# Substitutions in a minibinder against ribonuclease P protein

Target, the ribonuclease P protein component from Planctomycetaceae: MTGSPNDPRRQNSSIKPFGFPSEHRIRSQQDFDAIYAAKQRAGDQNLLLFAIRNDLPQTRLGLSVSKKNGNAIKRARKKRLLREAFRLIRSQLPAGLDLIAIPRADQDGDLKGYQKSLKYLSQKLKRRLEQQSG

Starting binder, 89 residues: QSSNKRWAALAFLLYQAMKEQGVEIDEKKLAAFLSPELHAAFEEAKESGSEEDVARFLATTSNEEGRRLFRGLKKAMKDTDFDFNPDEQ

Backbone model:
Amino acid sequence: MTGSPNDPRRQNSSIKPFGFPSEHRIRSQQDFDAIYAAKQRAGDQNLLLFAIRNDLPQTRLGLSVSKKNGNAIKRARKKRLLREAFRLIRSQLPAGLDLIAIPRADQDGDLKGYQKSLKYLSQKLKRRLEQQSG
Amino acid sequence: QSSNKRWAALAFLLYQAMKEQGVEIDEKKLAAFLSPELHAAFEEAKESGSEEDVARFLATTSNEEGRRLFRGLKKAMKDTDFDFNPDEQ
């Protein structure tokens, strides 16, 4: 029996004859923020990408490259490739996002792969974020 | 301002992604950035890992607290090159 902030045993409206609770039906059981947080990240074999909305007309990029990616030379290469990929395809990305890109440590990565991943994952995340707002 | 929950959500997802990548987090340094209440709530969500506990953490964490958590994570991450300044672009 969860629901300490809500109703412990109400689980749903099946127990009551009238089932028109406000906007707190199933969603309040799990809270919108958990569902929203799951929609803020997506990944493929090249990248893990996080996105949140910003209040700007442009999309911006941040990078997190762990030392599991290799020595400083290898990490600098991945950062450079990701920045270049972003610059080359920036006009093709959805607008209004702040992105954090995390390259997969077990992949060497390359410019075209990062371009494809940024495009695909950012569109996926934008669609999810738009579904959240309705 | 209208996206008051985005910092907490982004911070928690970044934490989970870092743990998935094996990035070590200096827990003492992180705790120093947080109020005792925020630290306890964050630890509870980390320990359980359940969607319900994470949702509760996100729902009760203010945007200012979320920003502090994000900043604390940036400082507490070991062995990673993290480069994100949302004010530069």

The site combines a hydrophobic patch on the target's sheet (Phe50, Ile52, Ile100, Ile102) with an exposed strand edge (Leu63 to Ser66) flanked by basic residues (Lys67, Arg75, Lys79, Arg83). The starting binder lays helix 1 across the patch and pairs a short strand with the edge. All structures and binding effects described here are computed, not measured.

Each round applies its substitutions to the current lead, initially the starting binder, and is compared with that lead.

## The strand pairing and its neighbors

Round 1 combines R6V and D81Y, and the predicted effect is negative. In the lead, binder Arg6 rests on target Ile52, while binder Asp81 pairs its backbone with Val65 and forms salt bridges to Arg75 and Lys79. The variant cannot be placed reliably, but tyrosine lacks the charge for those bridges.

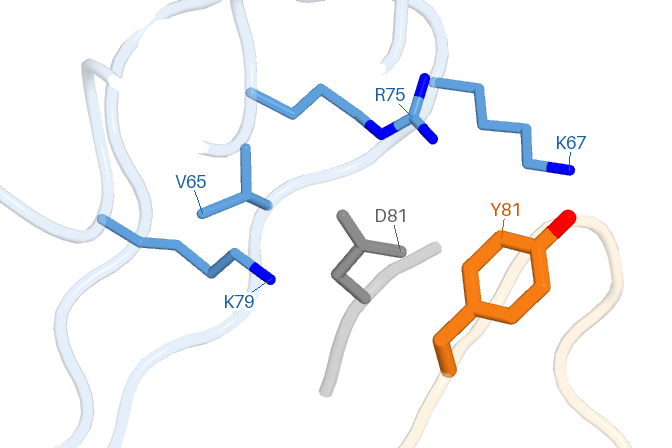
D81Y near target Val65, Lys67, Arg75 and Lys79, overlaid on the lead's pose, with the old side chain gray, the new one orange and target residues blue. The close-ups each come from a single predicted structure, whose polar contacts are dashed; some don't hold up in repeat predictions, and the text doesn't count them.

In round 2, Q21N, E52M and D81P are predicted to be strongly deleterious, and the pose is uncertain. Binder Gln21 had a backbone hydrogen bond to target Lys68 and touched Ile102; binder Glu52 had no stable partner. Proline at 81 is a likely contributor, lacking both the charge and the backbone NH used in strand pairing.

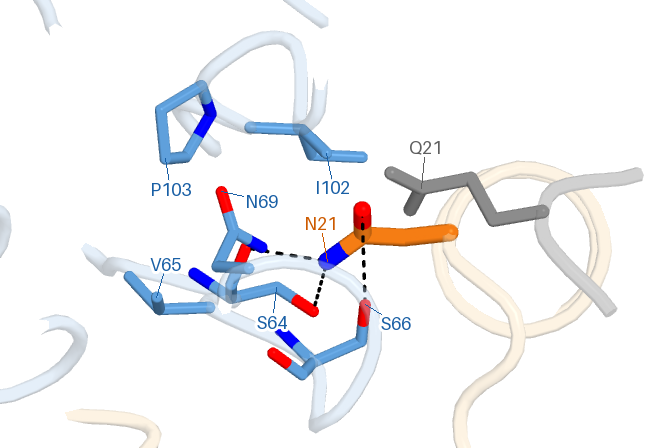
Q21N near target Ser64, Val65, Ser66 and Ile102.

## Helix 1 and the strand edge

R6H and L13F, in round 3, are predicted to be neutral, so the lead stands. Binder His6 still meets target Ile52, and Phe13 keeps the leucine's contacts with target Ala37 and Phe50, though not Gln40. Binder Leu14 gains contact with Phe50, while the Glu20 salt bridge to target Arg41 and the Pro86 hydrogen bond to target Arg60 disappear. Position 13 appears to accept a larger hydrophobic side chain.

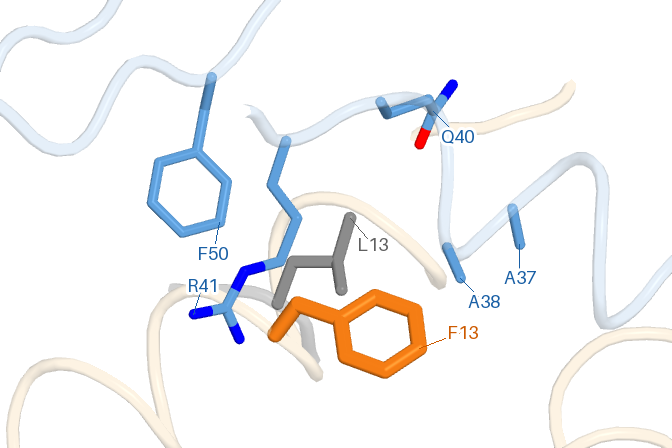
L13F near target Ala37, Gln40 and Phe50.

With A9Q, F70I and D79V, the round 4 variant is predicted to bind much more weakly. Binder Ala9 had only grazed the target, Phe70 lay against target Ile100, and Asp79 held target Lys67 through a backbone hydrogen bond and a salt bridge. No reliable pose emerges to separate the three effects.

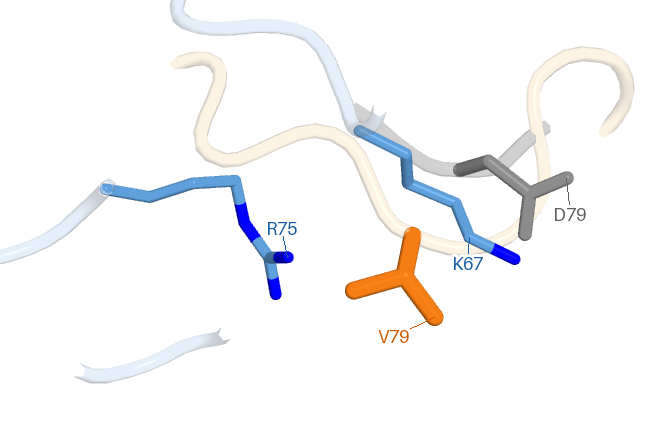
D79V near target Lys67 and Arg75.

Round 5 introduces L13R, Q21E and T80R, which are predicted to destabilize the complex severely. Binder Thr80 had hydrogen-bonded along target Ser64 to Ser66. The new arrangement is unresolved, but arginines would bring positive charge to both the hydrophobic patch and the already basic strand edge.

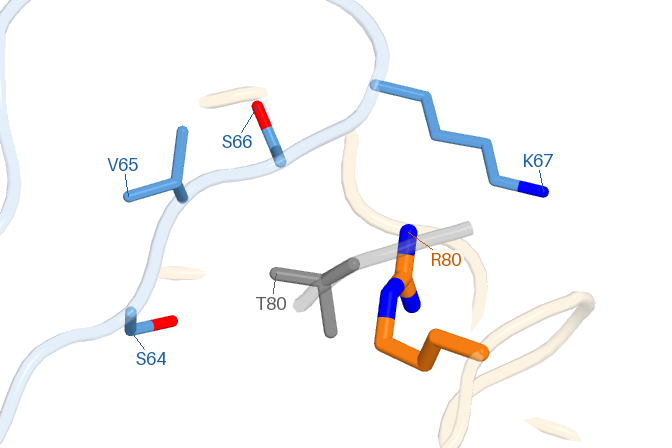
T80R near target Ser64 to Lys67, overlaid on the lead's pose.

L13R, D79R and D81E underperform badly in silico in round 6, again without a dependable pose. Besides charging position 13, they replace the binder's salt bridge to target Lys67 with a possible repulsion and lengthen the acid facing Arg75 and Lys79.

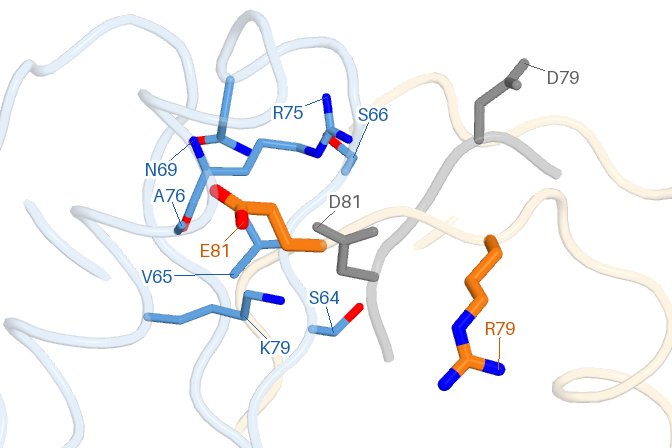
D81E and D79R near target Val65, Arg75 and Lys79, overlaid on the lead's pose.

The predicted effect of D79E, T80W and D81V in round 7 is negative. The variant's placement is uncertain. Valine gives up the charge that paired with target Arg75 and Lys79, and tryptophan may be too bulky where threonine lay against target Ser66.

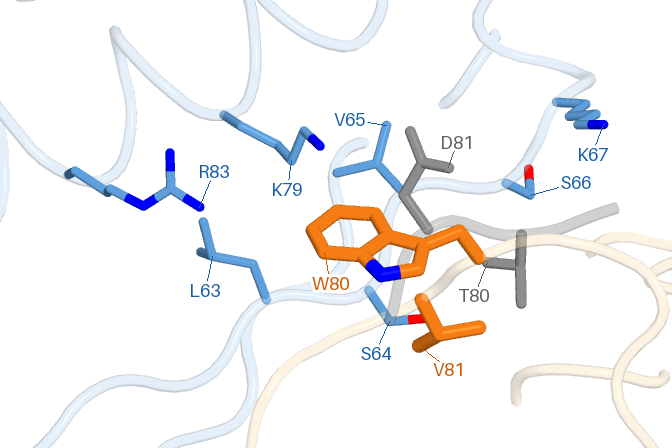
D81V and T80W near target Ser64, Val65, Ser66 and Lys79, overlaid on the lead's pose.

## The hydrophobic patch

Round 8, L10W with L14P, is predicted to be deleterious and gives no trustworthy pose. Binder Leu10 had sat against target Ile52 and Ile100, with Leu14 at the fringe of Phe50. Tryptophan could crowd the patch, and proline could distort helix 1.

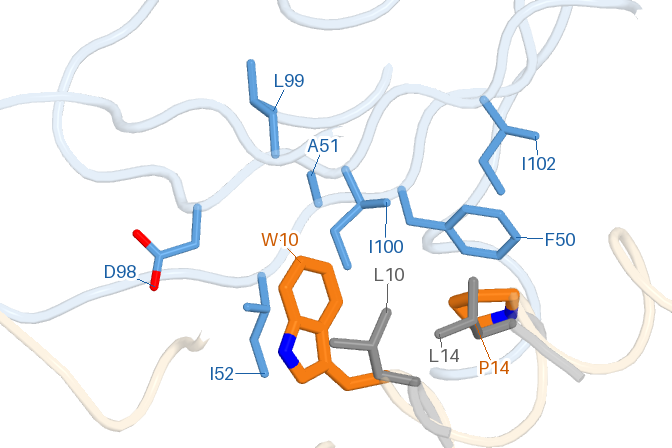
L10W and L14P near target Phe50, Ile52 and Ile100.

L13P and E20Q are predicted to weaken binding in round 9. Binder Pro13 retains only target Phe50, and Gln20 loses the salt bridge to target Arg41. The binder shifts, also losing its Arg6 packing and the Thr80 hydrogen bonds to target Ser64 and Val65. Helix distortion and charge loss are both plausible causes.

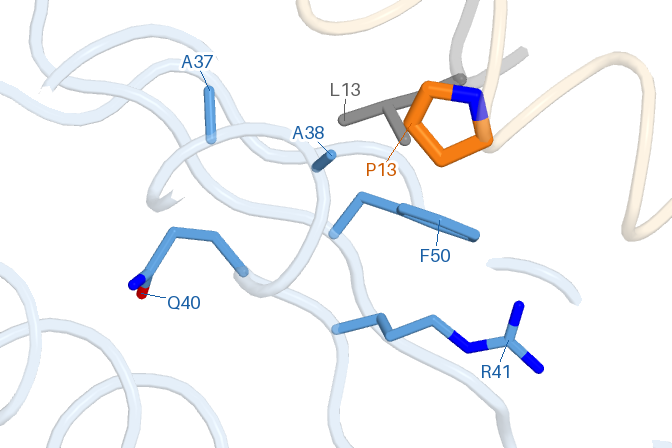
L13P near target Ala37, Gln40 and Phe50.

## The loops flanking the binder strand

In round 10, D79P and F84W have a large negative predicted effect, and no pose is well supported. Proline removes the acid facing target Lys67 and constrains the binder loop. Tryptophan may fit poorly where binder Phe84 lay over target Leu61, Gly62 and Asp98.

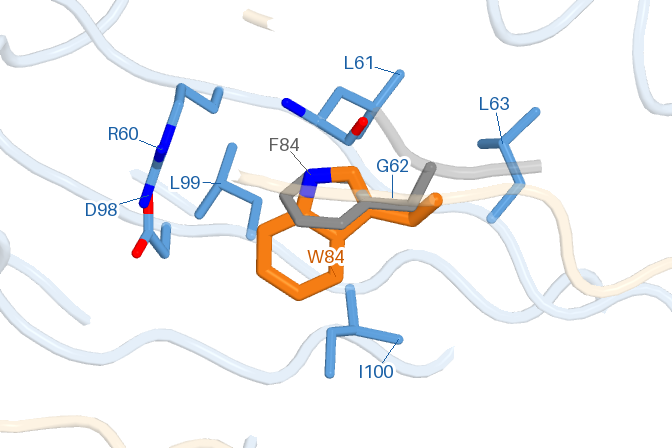
F84W near target Leu61, Gly62 and Asp98.

Round 11 brings N4D, R71E and D79N, which are predicted to be neutral and are not retained. Binder positions 4 and 71 have no stable target contact before or after. Asn79 keeps the backbone bond and packing with target Lys67 but loses the salt bridge, suggesting that this charge is dispensable, at least in this combination. Binder Leu10 also loses target Ile100.

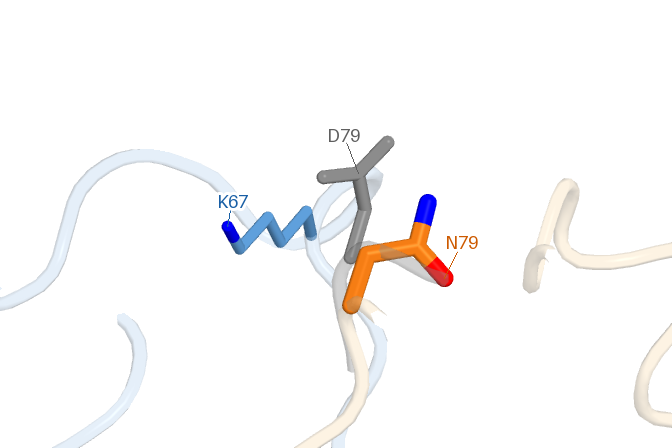
D79N beside target Lys67.

## Target Ser66, Phe50 and Arg41

Q16L and T80I, in round 12, are predicted to be strongly beneficial, and the variant becomes the current lead. Binder Gln16 only brushed target Arg41, whereas Leu16 packs against target Ala37. Ile80 gives up the threonine's hydrogen bonds but stays against target Ser66. Isoleucine keeps the β-branched shape suited to a strand, and both substitutions add nonpolar surface, although neither is tested alone.

The pose shifts as well. Binder Arg6 leaves target Ile52 for Gln30 and a salt bridge with Asp31, Leu13 trades target Gln40 for Ala51, and Leu10 loses target Ile100.

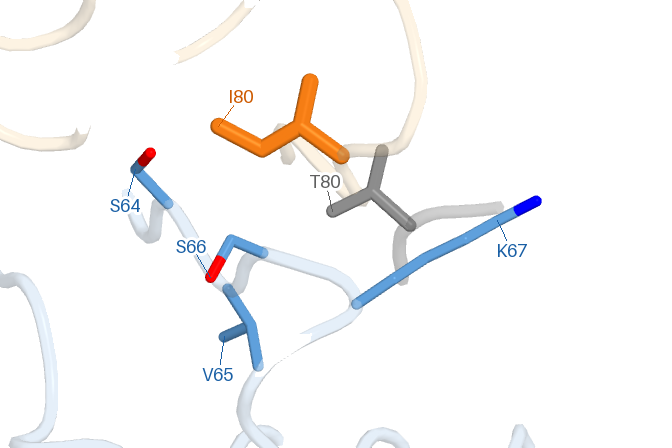
T80I near target Ser64 to Lys67.

Round 13 adds A17V, K28Q and F33E, which are predicted to stabilize the complex greatly; all three carry forward into the new lead. Binder Ala17 touched target Phe50 and Ile102, and valine also reaches Ile100, plausibly filling the patch better. Binder positions 28 and 33 make no stable target contact, so any effect there is probably indirect.

Elsewhere, binder Glu20 gains packing with target Arg41, Gln21 bonds to the target Ser64 backbone, and Leu58 meets target Ile35. Contacts of binder Leu13, Leu16 and Phe82 with target Ala51, Ala37 and Leu63, respectively, lapse.

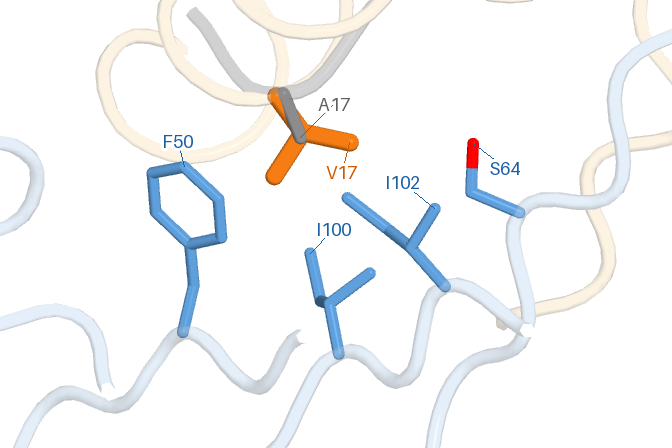
A17V near target Phe50, Ile100 and Ile102.

E20K and L38Q are predicted to be strongly deleterious in round 14. Binder Glu20 had formed a salt bridge with target Arg41 and packed against Leu48 and Phe50. The binder now adopts a different pose, with Lys20 making a backbone hydrogen bond to target Lys68. Repulsion from Arg41 is a likely factor, although Leu38, with no stable target contact, may support the binder's fold.

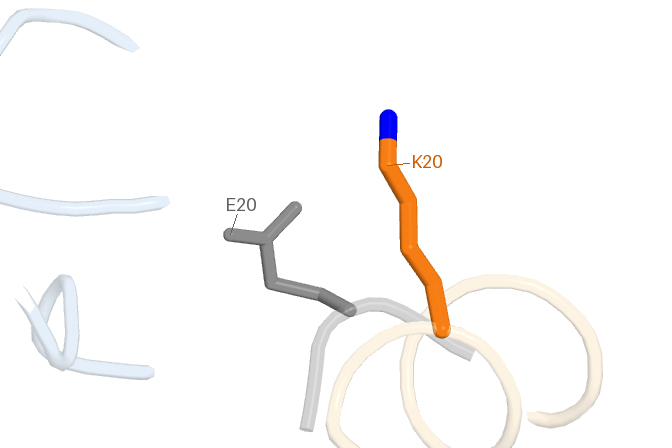
E20K, with the old binder overlaid on the new pose and no target residue close enough to be drawn.

## The rim around target Gln30 to Tyr36

In round 15, N4D, E52Q and D81E underperform markedly in silico. Binder positions 4 and 52 lose their marginal contacts. Glu81 preserves the pairing with target Val65 and both salt bridges, losing only packing against Lys79. The binder nevertheless shifts, gaining some helix 1 packing but releasing Arg6 from target Gln30 and Asp31, and Ala9 from Gln30. The local changes alone do not explain so large an effect.

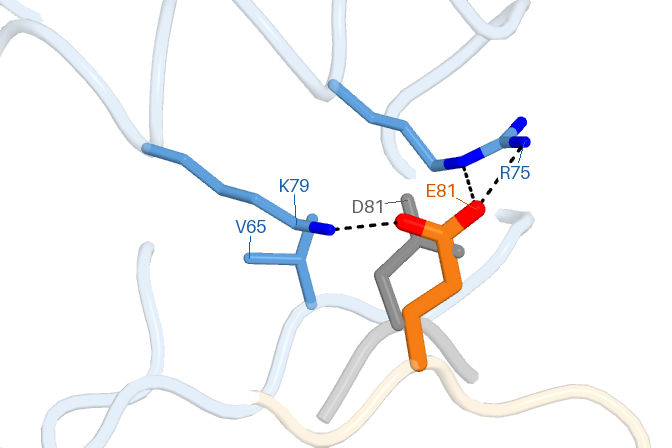
D81E near target Val65, Arg75 and Lys79.

The round 16 variant, carrying V17A, Q28K and T60S, is predicted to bind far more weakly. Binder Ala17 keeps target Phe50 but loses Ile100 and Ile102, and the shifted pose again detaches Arg6 and Ala9 from the rim. Position 28 has no stable partner, and Thr60 had only grazed target Arg9. This supports a role for Val17 without isolating it.

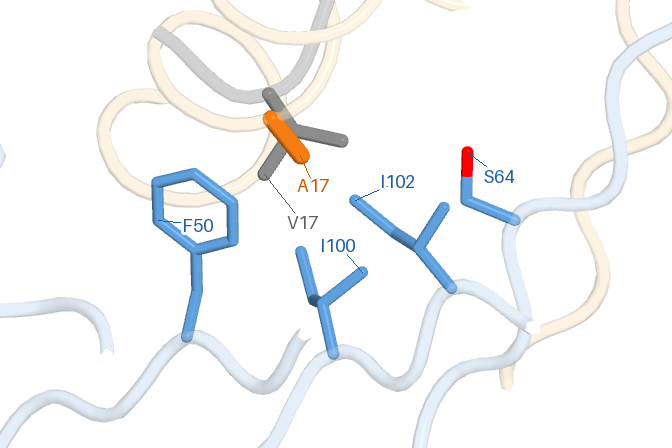
V17A near target Phe50, Ile100 and Ile102.

K5F and E51R have a strongly negative predicted effect in round 17. Binder Glu51 had packed against target Ile35 and Tyr36 and hydrogen-bonded to the tyrosine; arginine only skims them. Position 5 remains peripheral, and the pose shifts with the same rim losses. An acid may suit position 51 better on this basic target.

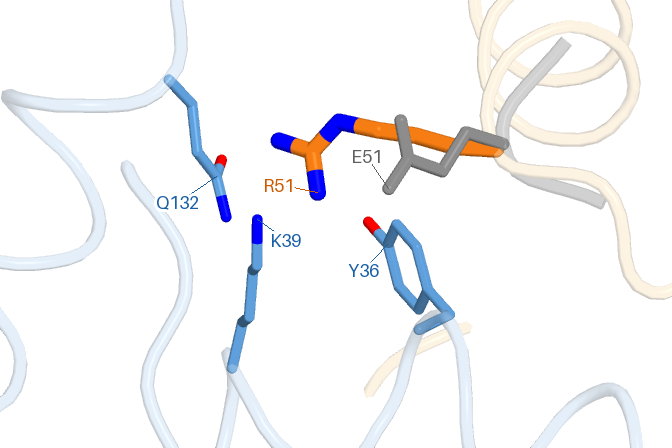
E51R near target Tyr36, Lys39 and Gln132, with the old binder overlaid on the new pose.

Round 18, A40Q with E65L, is predicted to be deleterious. Neither binder position has a stable target contact before or after, so the cause is unclear. In the shifted pose, binder Lys5 meets target Asp31 and Ile35, Arg6 leaves Gln30 and Asp31 for Asn54, and Ala9 loses Gln30.

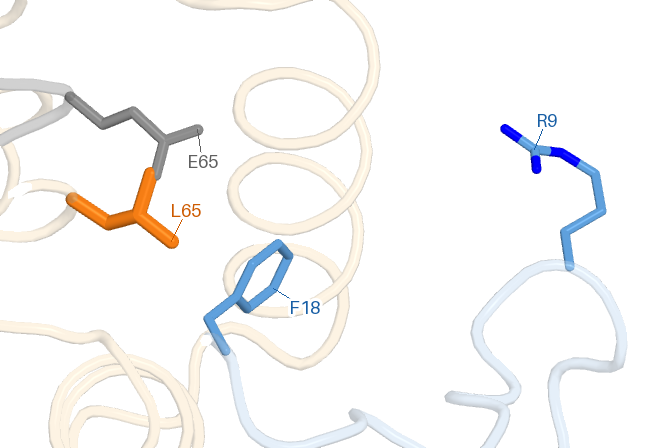
E65L near target Arg9 and Phe18.

S3I, R6F and L13S are predicted to destabilize the complex substantially in round 19. The pose is different: binder Ile3 loses the serine's slight contact with target Leu56, Phe6 lies on target Tyr36, and Ser13 hydrogen-bonds to target Arg41. Losing both the Arg6 salt bridge to target Asp31 and the Leu13 packing on target Phe50, Ile52 and Ile100 probably unseats helix 1.

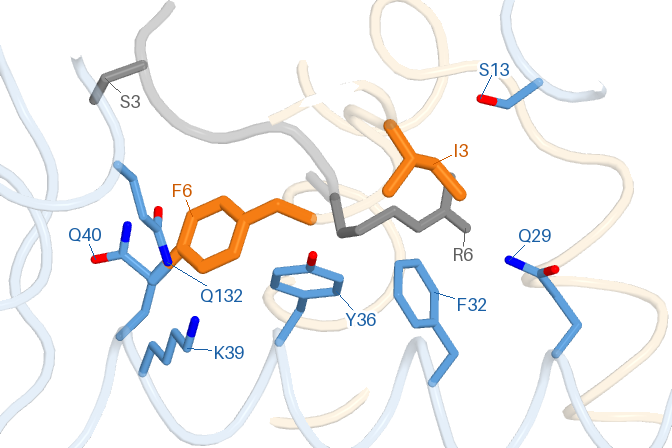
R6F and S3I with target Gln29, Phe32, Tyr36 and Gln40, the old binder overlaid on the new pose.

## What the target favors

The best design is the round 13 lead, carrying Q16L, A17V, K28Q, F33E and T80I. It is predicted to bind far more tightly than the starting binder, with a confidently modelled interface.

Final binder: QSSNKRWAALAFLLYLVMKEQGVEIDEQKLAAELSPELHAAFEEAKESGSEEDVARFLATTSNEEGRRLFRGLKKAMKDIDFDFNPDEQ

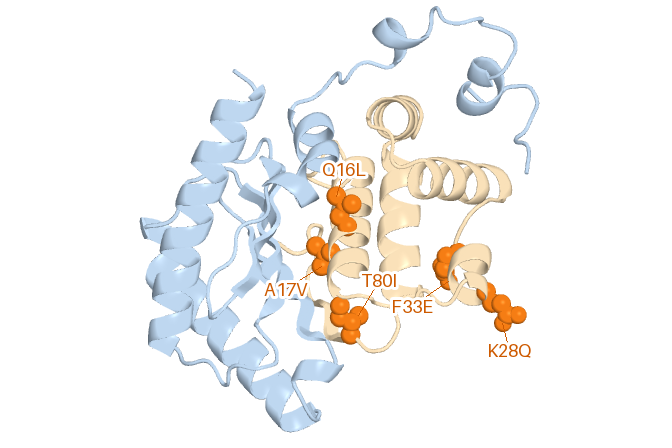
The final complex, with the target pale blue, the binder pale orange and side chains that differ from the start as orange spheres.

The predictions favor an intact helix 1 with a nonpolar face: binder Leu10, Leu13 and Val17 over target Phe50, Ile52, Ile100 and Ile102, and Leu16 against target Ala38. They also favor a strand paired with the target's edge, with compact, β-branched Ile80 against target Ser64 and Ser66, and Phe82 and Phe84 on the sheet.

Around this core, the favored design matches charges: binder Asp81 with target Arg75 and Lys79, Asp83 with Arg83, Glu20 with Arg41, and Arg6 with Asp31. Binder Glu51 hydrogen-bonds to target Tyr36. At position 79, asparagine appears able to replace aspartate while keeping the backbone bond to target Lys67.

The predictions disfavor proline in helix 1 or along the strand, polar or charged residues at 13, arginine or tryptophan at 80, and positive charge at 20, 51 or 79. Every variant that replaces Asp81 underperforms in silico, even with glutamate. Because substitutions always come in combination, these position-level preferences remain inferences.